Q: How does a binder grip a site where an exposed run of prolines and leucines is bordered by lysines and arginines? That is the problem on this DUF2000 domain-containing protein, and the starting point is a 90-residue minibinder.

Target: MGNGTEKKCVMVVDTGLPVGLAVNAAAVLAVTLGRRIESIVGPDIADASGGLHIGLVDIPIPVLRADTEVLGGVRSRAVATDGLLVVGFTDVAQTSKTYEDYTERTAASAPEDLRYLGVALYGDKKLVNKLTGSLPLLR

Starting binder: SELSDEERAEIVAVLLALMAEAKEVAEEEGNYIEAELIGDQIDLIEEEPGDAEFYADLFRNMLEVLETYGHTDSDIYAEGKEALEELEAQ

The predicted pose of the binder on its target:
């Protein structure tokens, strides 16, 4: 596979988030990606003493930033793009205490009322670049 | 705002030089994720024409890279700032 098509992963987080919340959003997205993308985590490795280290993700995952409106637009265009895995993290997700609460509140929300605080994209490198190529790195 | 083919070529030439500088600086500083991102952005510009807003975003991003690492004394940094100002005046 990898049949001439290079894959890329990026995350985009809302510029206005305090650092702790931005880190949490990226962490939640990363765990979800780890389950949904076969073989994204490399093998366990050994150090010079033979100690084992559990394998880490084997591709870069840059975290970019955007204001809320731009982030929402990126998410909308990404879900309309065939061949991309898109994971969204909304204000409802961030403010829900349980998954049940998150589920109920999301089900009661119109799509236009969901605010995306983070989005992860995975797929063909050219598609990901077209959607996110002008966005700055989170610093 | 629409860019003529001549305006686009002039803007892109300065932008690519700025991006090359920023990529080199990111590599020297060990931020290989950032260097790879800049490389991808270079490829994107070379494959498709952008609009003025897209180029302005990239100028701002690349100037920020140089400013972050204190590389603001070069001719290309000054040229990049001037080009961004001209682009934003349109």
């Amino acid at each position: 596979m990898g049949n001439g098509t290079e894959k890329k992963c990026v995350m985009v987080v809302d510029t206005g988030l305090p650092v702790g919340l931005a880190v949490n959003a990226a962490a939640v997205l990363a765990v979800t990606l780890g389950r949904r993308i076969e073989s994204i985590v490399g093998p366990d490795i050994a150090d010079a003493s033979g100690g084992l280290h559990i394998g880490l993700v084997d591709i870069p995952i840059p975290v970019l930033r955007a204001d809320t409106e731009v982030l929402g637009g990126v998410r909308s265009r990404a879900v309309a793009t065939d061949g991309l895995l898109v994971v969204g993290f909304t204000d409802v997700a961030q403010t829900s205490k349980t998954y049940e609460d998150y589920t109920e509140r999301t089900a009661a929300s119109a799509p236009e009322d969901l605010r995306y605080l983070g989005v992860a994209l995975y797929g063909d490198k050219k598609l990901v670049n077209k959607l996110t190529g002008s966005l700055p790195l989170l610093r | 705002s629409e860019l003529s083919d001549e305006e686009r070529a002039e803007i892109v030439a300065v932008l690519l030089a700025l991006m090359a500088e920023a990529k080199e600086v990111a590599e020297e500083e060990g931020n290989y994720i950032e260097a790879e991102l800049i490389g991808d952005q270079i490829d994107l510009i070379e494959e498709e024409p952008g609009d003025a807003e897209f180029y302005a975003d990239l100028f701002r991003n690349m100037l920020e890279v140089l400013e972050t690492y204190g590389h603001t004394d070069s001719d290309i940094y000054a040229e990049g700032k001037e080009a961004l100002e001209e682009l934003e005046a349109q």

A: It has to cover nonpolar surface while leaving nearby charges and backbone groups with partners or water. Every structure and outcome here is a model's prediction, with no experiment behind it. Each step alters the best design so far, and only improvements carry forward. Residues belong to the binder unless marked as the target's.

Q: Is binding lower or higher after Glu34→Asp/Asn61→Ala?

A: Glu34, in helix 2, rests against target Leu137 and pairs with target Arg139. Asn61, in helix 3, hydrogen-bonds to the backbone of target Ser134 and touches target Pro136. Predicted binding is far lower, and no reliable bound arrangement emerges. Shortening both side chains may loosen two footholds at once.

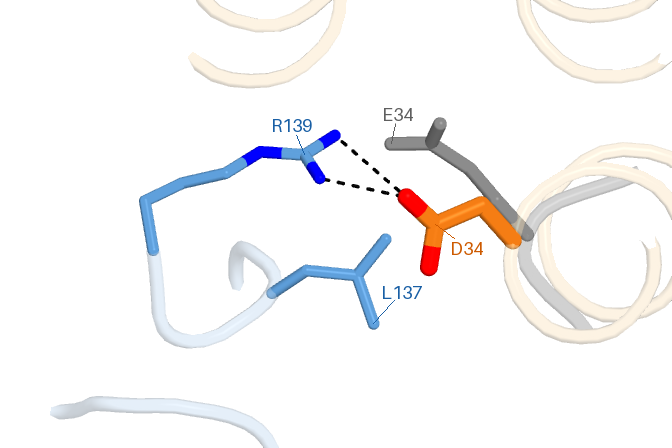
Glu34→Asp beside target Leu137 and Arg139, with the old side chain gray, the new one orange and target residues blue. These views use one predicted model apiece and draw its polar contacts as dashes; the text goes by what most predictions agree on, which may be fewer bonds.

Q: Is Asn31→Asp/Asn61→Ile favourable or unfavourable?

A: Asn31, in a loop, only grazes target Leu137, while Asn61 has its backbone hydrogen bond. The pair is predicted to be highly favourable and gives the new best design so far. Asp31 forms a salt bridge with target Arg139, though Glu64 loses its own, and Ile61 lies against target Ser134, Leu135 and Pro136. Both charge pairing and nonpolar coverage plausibly help.

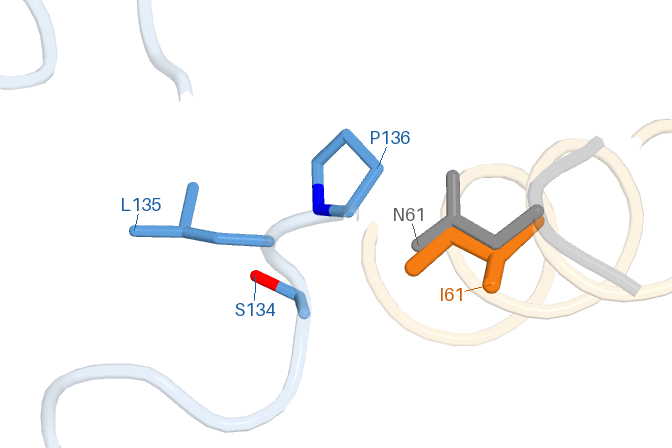
Asn61→Ile with target Ser134, Leu135 and Pro136.

Q: Is the Glu36→Leu/Glu48→Asp variant a stronger or weaker binder?

A: Glu36 brushes target Pro60, and Glu48 pairs with target Lys130. The variant is modelled as about on par. Leu36 still hardly reaches the proline and Asp48 keeps the salt bridge, which probably explains the tie.

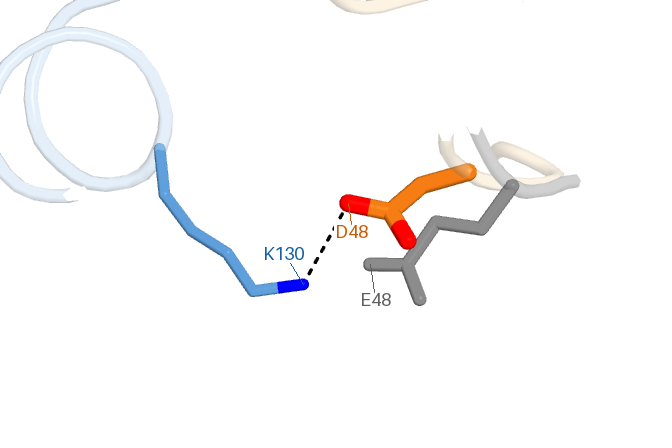
Glu48→Asp with target Lys130.

Q: Does Leu44→Ser/Glu64→Gln improve recognition of the target?

A: Leu44 sits against target Asn129, and Glu64 pairs with target Arg65. Predicted recognition worsens sharply. Neither replacement holds a lasting contact, so lost packing, lost charge pairing or both could be responsible.

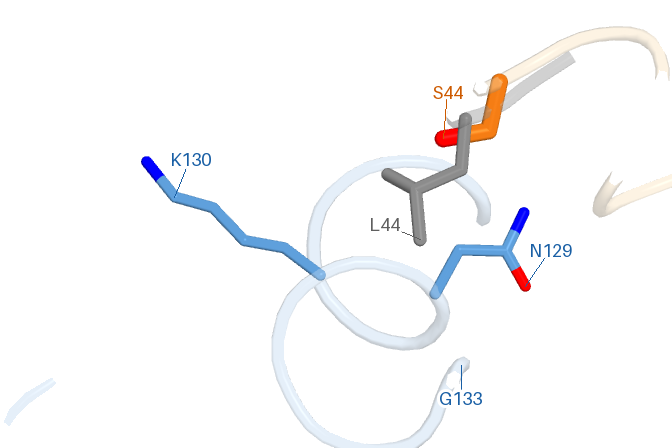
Leu44→Ser with target Asn129, Lys130 and Gly133.

Q: How does Asp57→Gly/Ile61→Leu stack up against the best design so far?

A: Asp57 leans on target Ser134, and Ile61 covers target Ser134 through Pro136. The variant is computed to fall far behind. Leu61 keeps the same partners, but Gly57 scarcely meets the serine and Phe54 loses its packing there. Glycine may destabilize helix 3, and leucine's shape may fit less well.

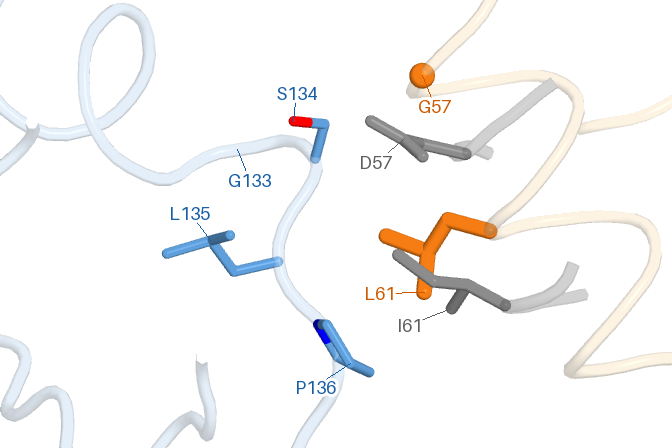
Asp57→Gly/Ile61→Leu with target Gly133 through Pro136.

Q: Does Ile33→Tyr/Glu48→Asp bind less or more avidly?

A: Ile33 nestles against target Pro62 and Leu137, and Glu48 pairs with target Lys130. Less avidly, the prediction says. Tyr33 meets target Pro60 and Pro62 but leaves the leucine, while Asp48 loses the salt bridge. Since Asp48 appears in a neutral pair earlier, the bulky ring is the likelier cause.

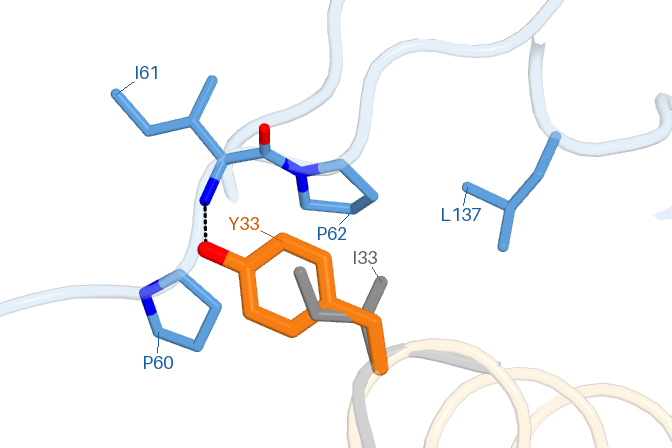
Ile33→Tyr with target Pro60, Pro62 and Leu137.

Q: Does Glu36→Phe/Asp57→Thr lower or raise binding?

A: Glu36 skims target Pro60, and Asp57 contacts target Ser134. Expected binding is much lower. Phe36 gains target Lys8, Pro60 and Pro62, and Thr57 retains the serine, but Ile61 comes away from target Ser134 and Leu135. The branched threonine may disturb the seating of helix 3, outweighing the added contacts.

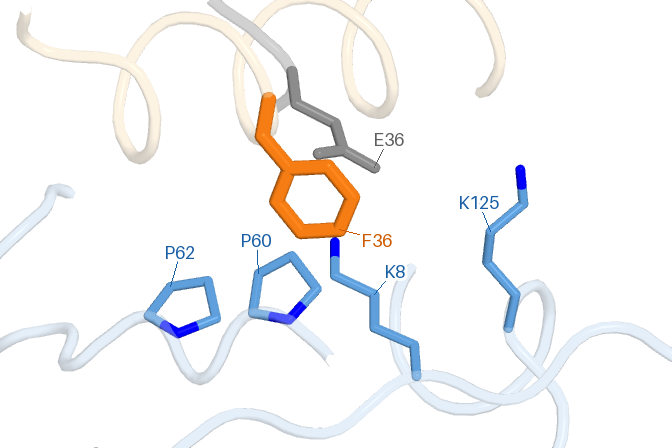
Glu36→Phe with target Lys8, Pro60 and Pro62.

Q: Would Glu46→Lys/Ile61→Asn be favourable or unfavourable?

A: Glu46 has no regular partner on the target, whereas Ile61 spans target Ser134 through Pro136. The predicted effect is unfavourable. Asn61 recovers its backbone hydrogen bond but gives up target Leu135. This suggests that nonpolar packing is worth more here, although an extra positive charge near a basic site could also hurt.

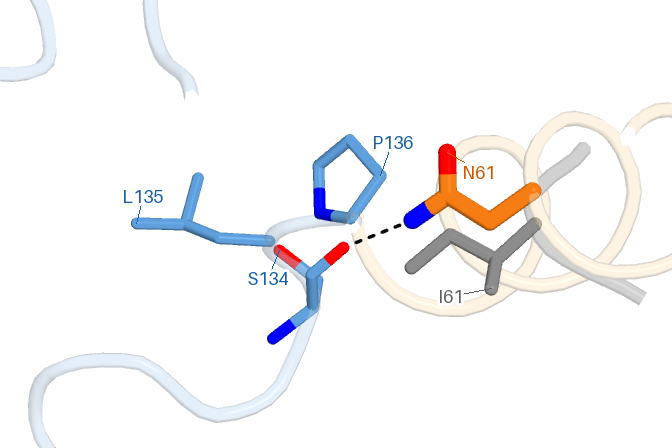
Ile61→Asn with target Ser134, Leu135 and Pro136.

Q: Does Asp31→Asn/Phe54→Trp make a stronger or weaker binder?

A: Asp31 pairs with target Arg139, and Phe54 rests on target Ser134. The modelled binder is weaker. Asn31 loses the salt bridge, Trp54 only brushes the serine, and Ile33 leaves target Leu137. Glu64 and Thr68 pick up target Arg139, apparently without making up the difference.

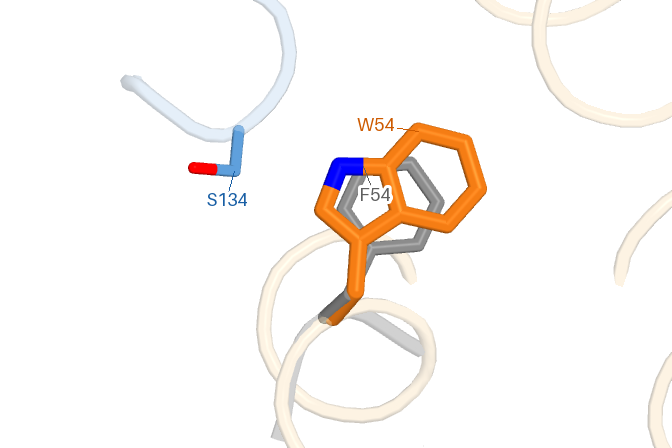
Phe54→Trp with target Ser134.

Q: Is recognition improved by Asp31→Gln/Leu58→Gln?

A: Asp31 holds target Arg139, while Leu58 lightly touches target Gly133 and Ser134. No, computed recognition worsens. Gln58 hydrogen-bonds to the backbone of target Gly133, but Gln31 finds no partner, and Ile33 and Phe54 lose target Leu137 and Ser134 respectively. As in the previous step, removing the charge at 31 is a plausible cost.

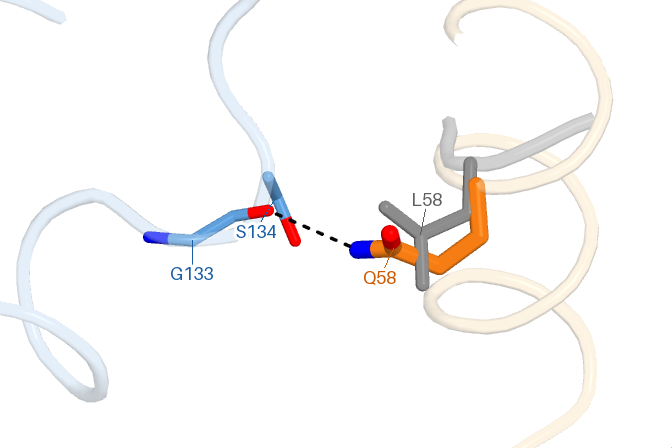
Leu58→Gln with target Gly133 and Ser134.

Q: Where does Asp40→Asn/Glu64→Ile stand against the best design so far?

A: Asp40 bridges target Lys8 and Lys125, and Glu64 pairs with target Arg65. It stands far behind in predicted binding. Asn40 hydrogen-bonds to target Lys125 and touches target Asn129, while Ile64 hardly reaches the arginine. Glu36 takes up target Lys8, but losing both acids seems too costly.

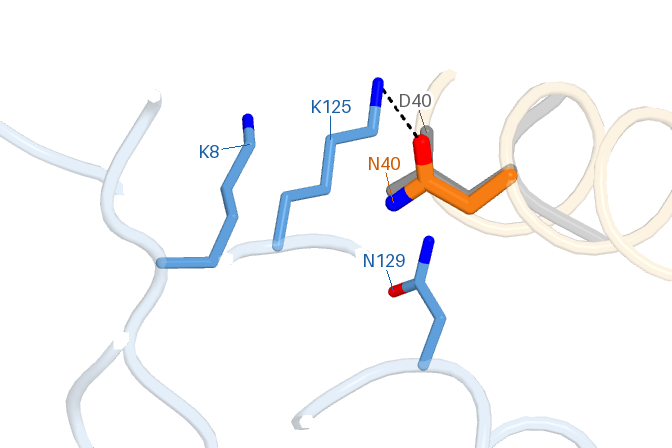
Asp40→Asn with target Lys8, Lys125 and Asn129.

Q: And is binding less or more avid with Asp40→Asn/Phe54→Val?

A: Asp40 holds those same lysines, and Phe54 meets target Ser134. Binding is expected to be much less avid. Asn40 merely rests against target Asn129, and Val54 loses touch. The large losses with Asn40 suggest that the acid matters, though neither step isolates it.

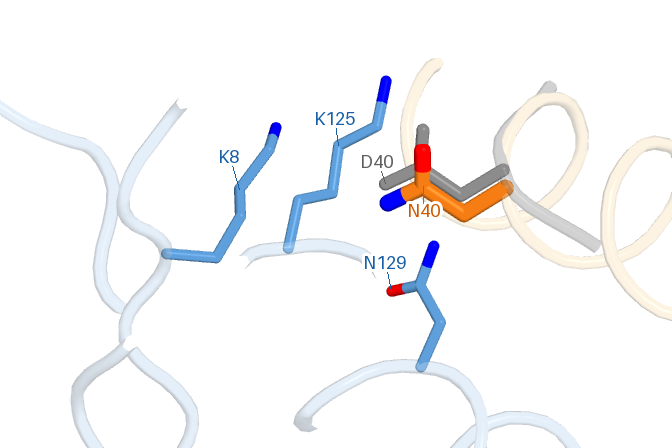
Asp40→Asn near target Lys8, Lys125 and Asn129.

Q: Is binding lower or higher after Glu36→Tyr/Thr68→Ile?

A: Glu36 grazes target Pro60, and Thr68 has no settled contact. Predicted binding is higher, making this the best design so far. Tyr36 lies against target Lys8, Pro60 and Pro62, and Ile68 against target Arg139. Both probably bury more surface. Phe36 reaches the same partners in a losing pair, so those contacts alone guarantee nothing.

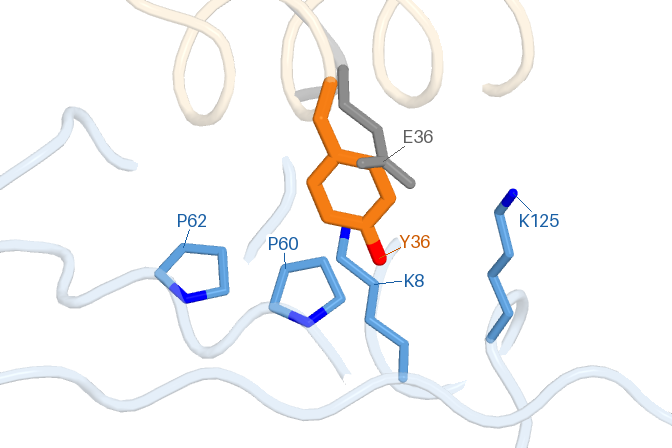
Glu36→Tyr with target Lys8, Pro60 and Pro62.

Q: Is Val14→Ile/Glu82→Ala favourable or unfavourable?

A: Val14, in helix 1, and Glu82, in helix 4, do not engage the target. The pair looks neutral in the prediction. The replacements also stay out of the interface, presumably the reason little changes.

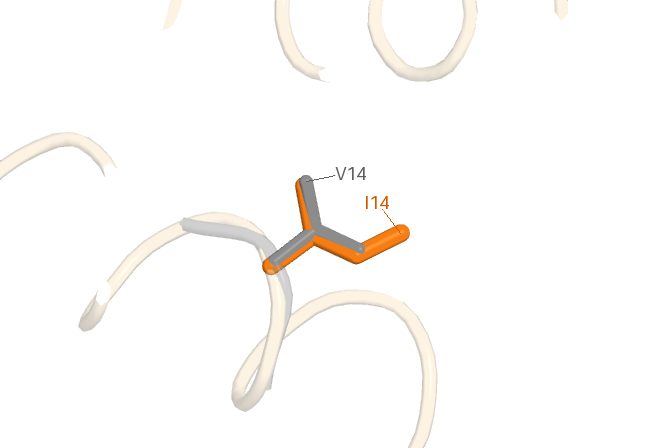
Val14→Ile, with no target residue near enough to draw.

Q: Is Leu44→Phe/Phe54→Val stronger or weaker?

A: Leu44 now only skims target Asn129, Lys130 and Gly133, and Phe54 sits on target Ser134. The variant is computed to be weaker. Phe44 presses against target Asn129 and Lys130, and Glu47 pairs with target Lys126. However, Val54 loses contact and Glu48 loses its bridge to target Lys130, which may outweigh those gains.

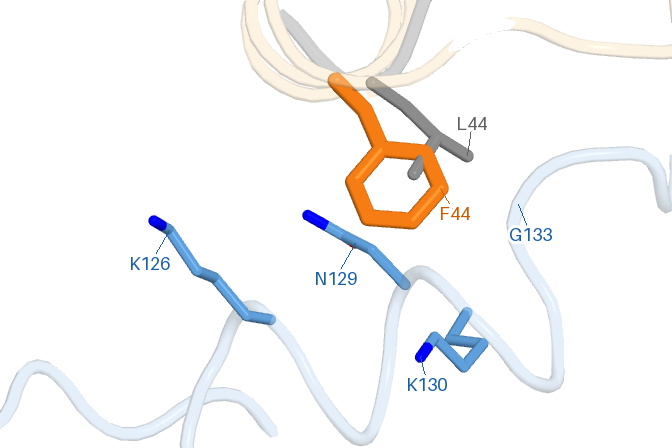
Leu44→Phe with target Lys126, Asn129 and Lys130.

Q: Does Asp43→Glu/Pro49→Glu confer better recognition?

A: Neither original residue keeps hold of the target. Predicted recognition is essentially unaffected. Glu43 reaches target Lys125, while Glu49 stays free. The new salt bridge may add little because Asp40 already serves that lysine.

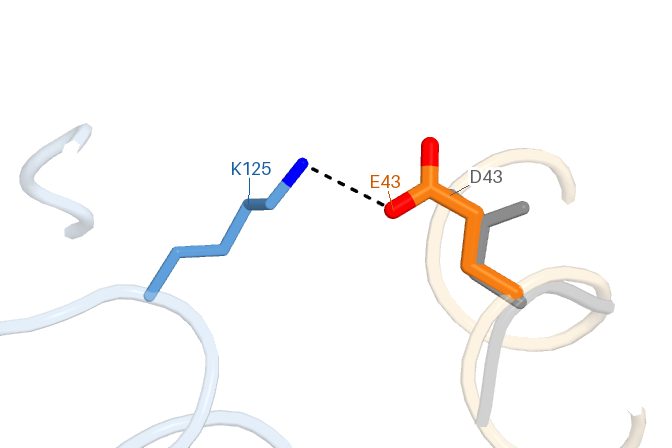
Asp43→Glu with target Lys125.

Q: How does Glu34→Gln/Pro49→Glu compare with the best design so far?

A: Glu34 touches target Leu137 and pairs with target Arg139, and Pro49 has no partner. Modelled binding is roughly level. Gln34 keeps the leucine contact and hydrogen-bonds to the arginine, with Glu49 still free. Reach may matter more than charge at 34, at least with Asp31 present.

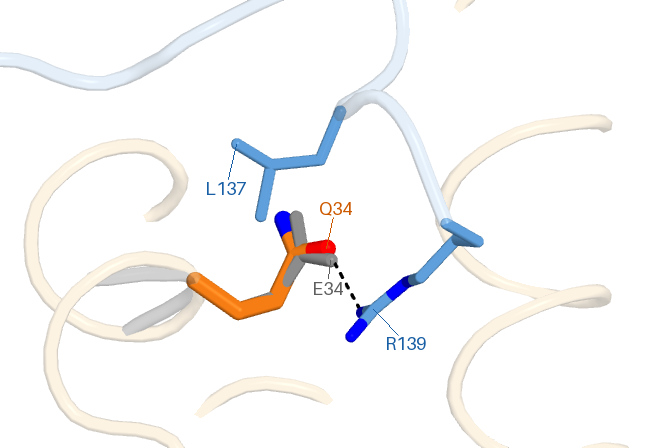
Glu34→Gln with target Leu137 and Arg139.

Q: Would Glu34→Gln/Ile76→Glu bind less or more avidly?

A: Glu34 has those same partners, and Ile76, in helix 4, has none on the target. The variant is predicted to bind about equally avidly. Gln34 again trades the salt bridge for a hydrogen bond, which seems sufficient, and Glu76 remains uninvolved.

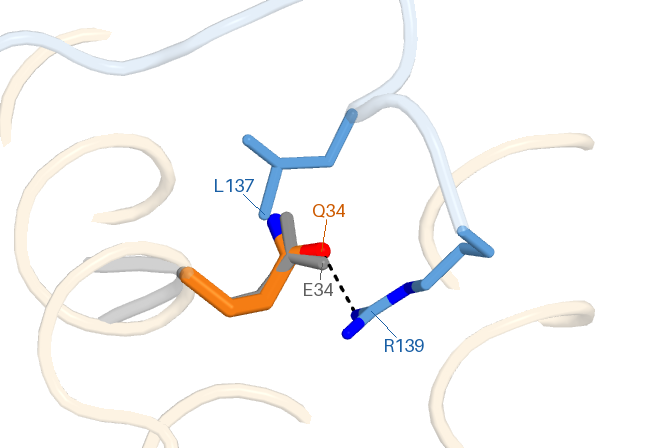
Glu34→Gln beside target Leu137 and Arg139.

Q: Does Glu21→Leu/Glu34→Gln leave binding lower or higher?

A: Glu21, in helix 1, makes no sustained contact, while Glu34 meets target Leu137 and Arg139. Computed binding is essentially the same. Leu21 gains nothing and Gln34 keeps both partners, again suggesting that an amide can serve here.

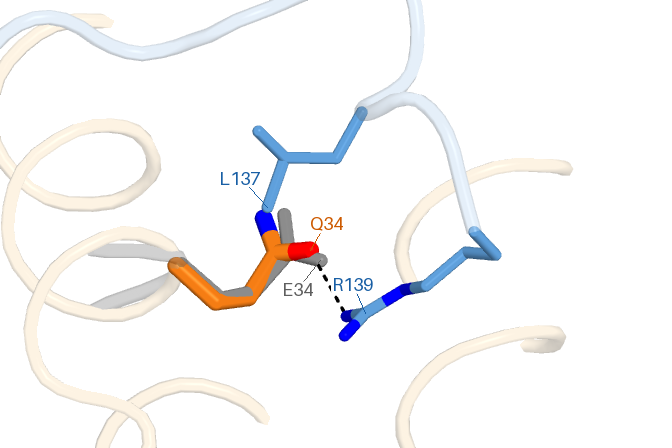
Glu34→Gln near target Leu137 and Arg139.

Q: Which design is best overall?

A: The one carrying Asn31→Asp/Glu36→Tyr/Asn61→Ile/Thr68→Ile. Its predicted binding is far better than that of the start, and its interface is modelled with confidence.

Final binder: SELSDEERAEIVAVLLALMAEAKEVAEEEGDYIEAYLIGDQIDLIEEEPGDAEFYADLFRIMLEVLEIYGHTDSDIYAEGKEALEELEAQ

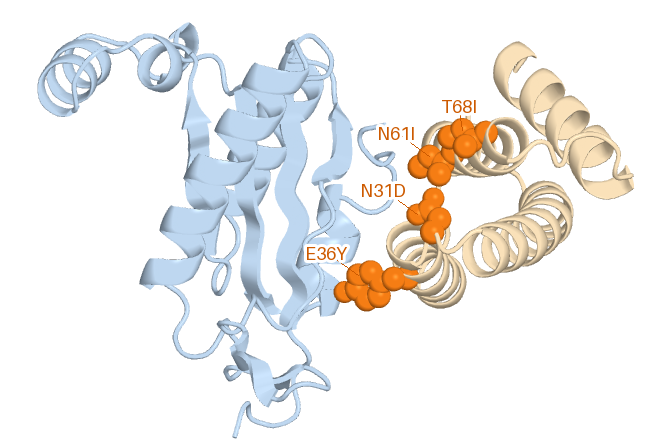
The whole final complex, with the target pale blue, the binder pale orange and side chains that differ from the start as orange spheres.

Q: What does this target want from a binder?

A: The predictions favour nonpolar side chains from helices 2 and 3 over the target's loops. Ile33, Tyr36 and Leu37 together cover target Pro60, Pro62 and Leu137. Ile61 covers target Leu135 and Pro136, and Ile68 lies against target Arg139. Phe54 and Asp57 rest on target Ser134, while Gln41 hydrogen-bonds to the backbone of target Gly133.

Around that patch, they favour acids facing the basic residues: Asp31 for target Arg139, Asp40 for target Lys8 and Lys125, Glu48 for target Lys130, and Glu64 for target Arg65. Position 34 appears to need a long polar side chain, either Glu or Gln.

They disfavour variants that neutralize 31, 40 or 64, put tyrosine at 33, or replace Leu44, Phe54, Asp57 or Ile61. Because the substitutions come in pairs, each individual preference is an inference. The changes tried in helices 1 and 4 look neutral, and a new contact often fails to pay when established ones are lost with it.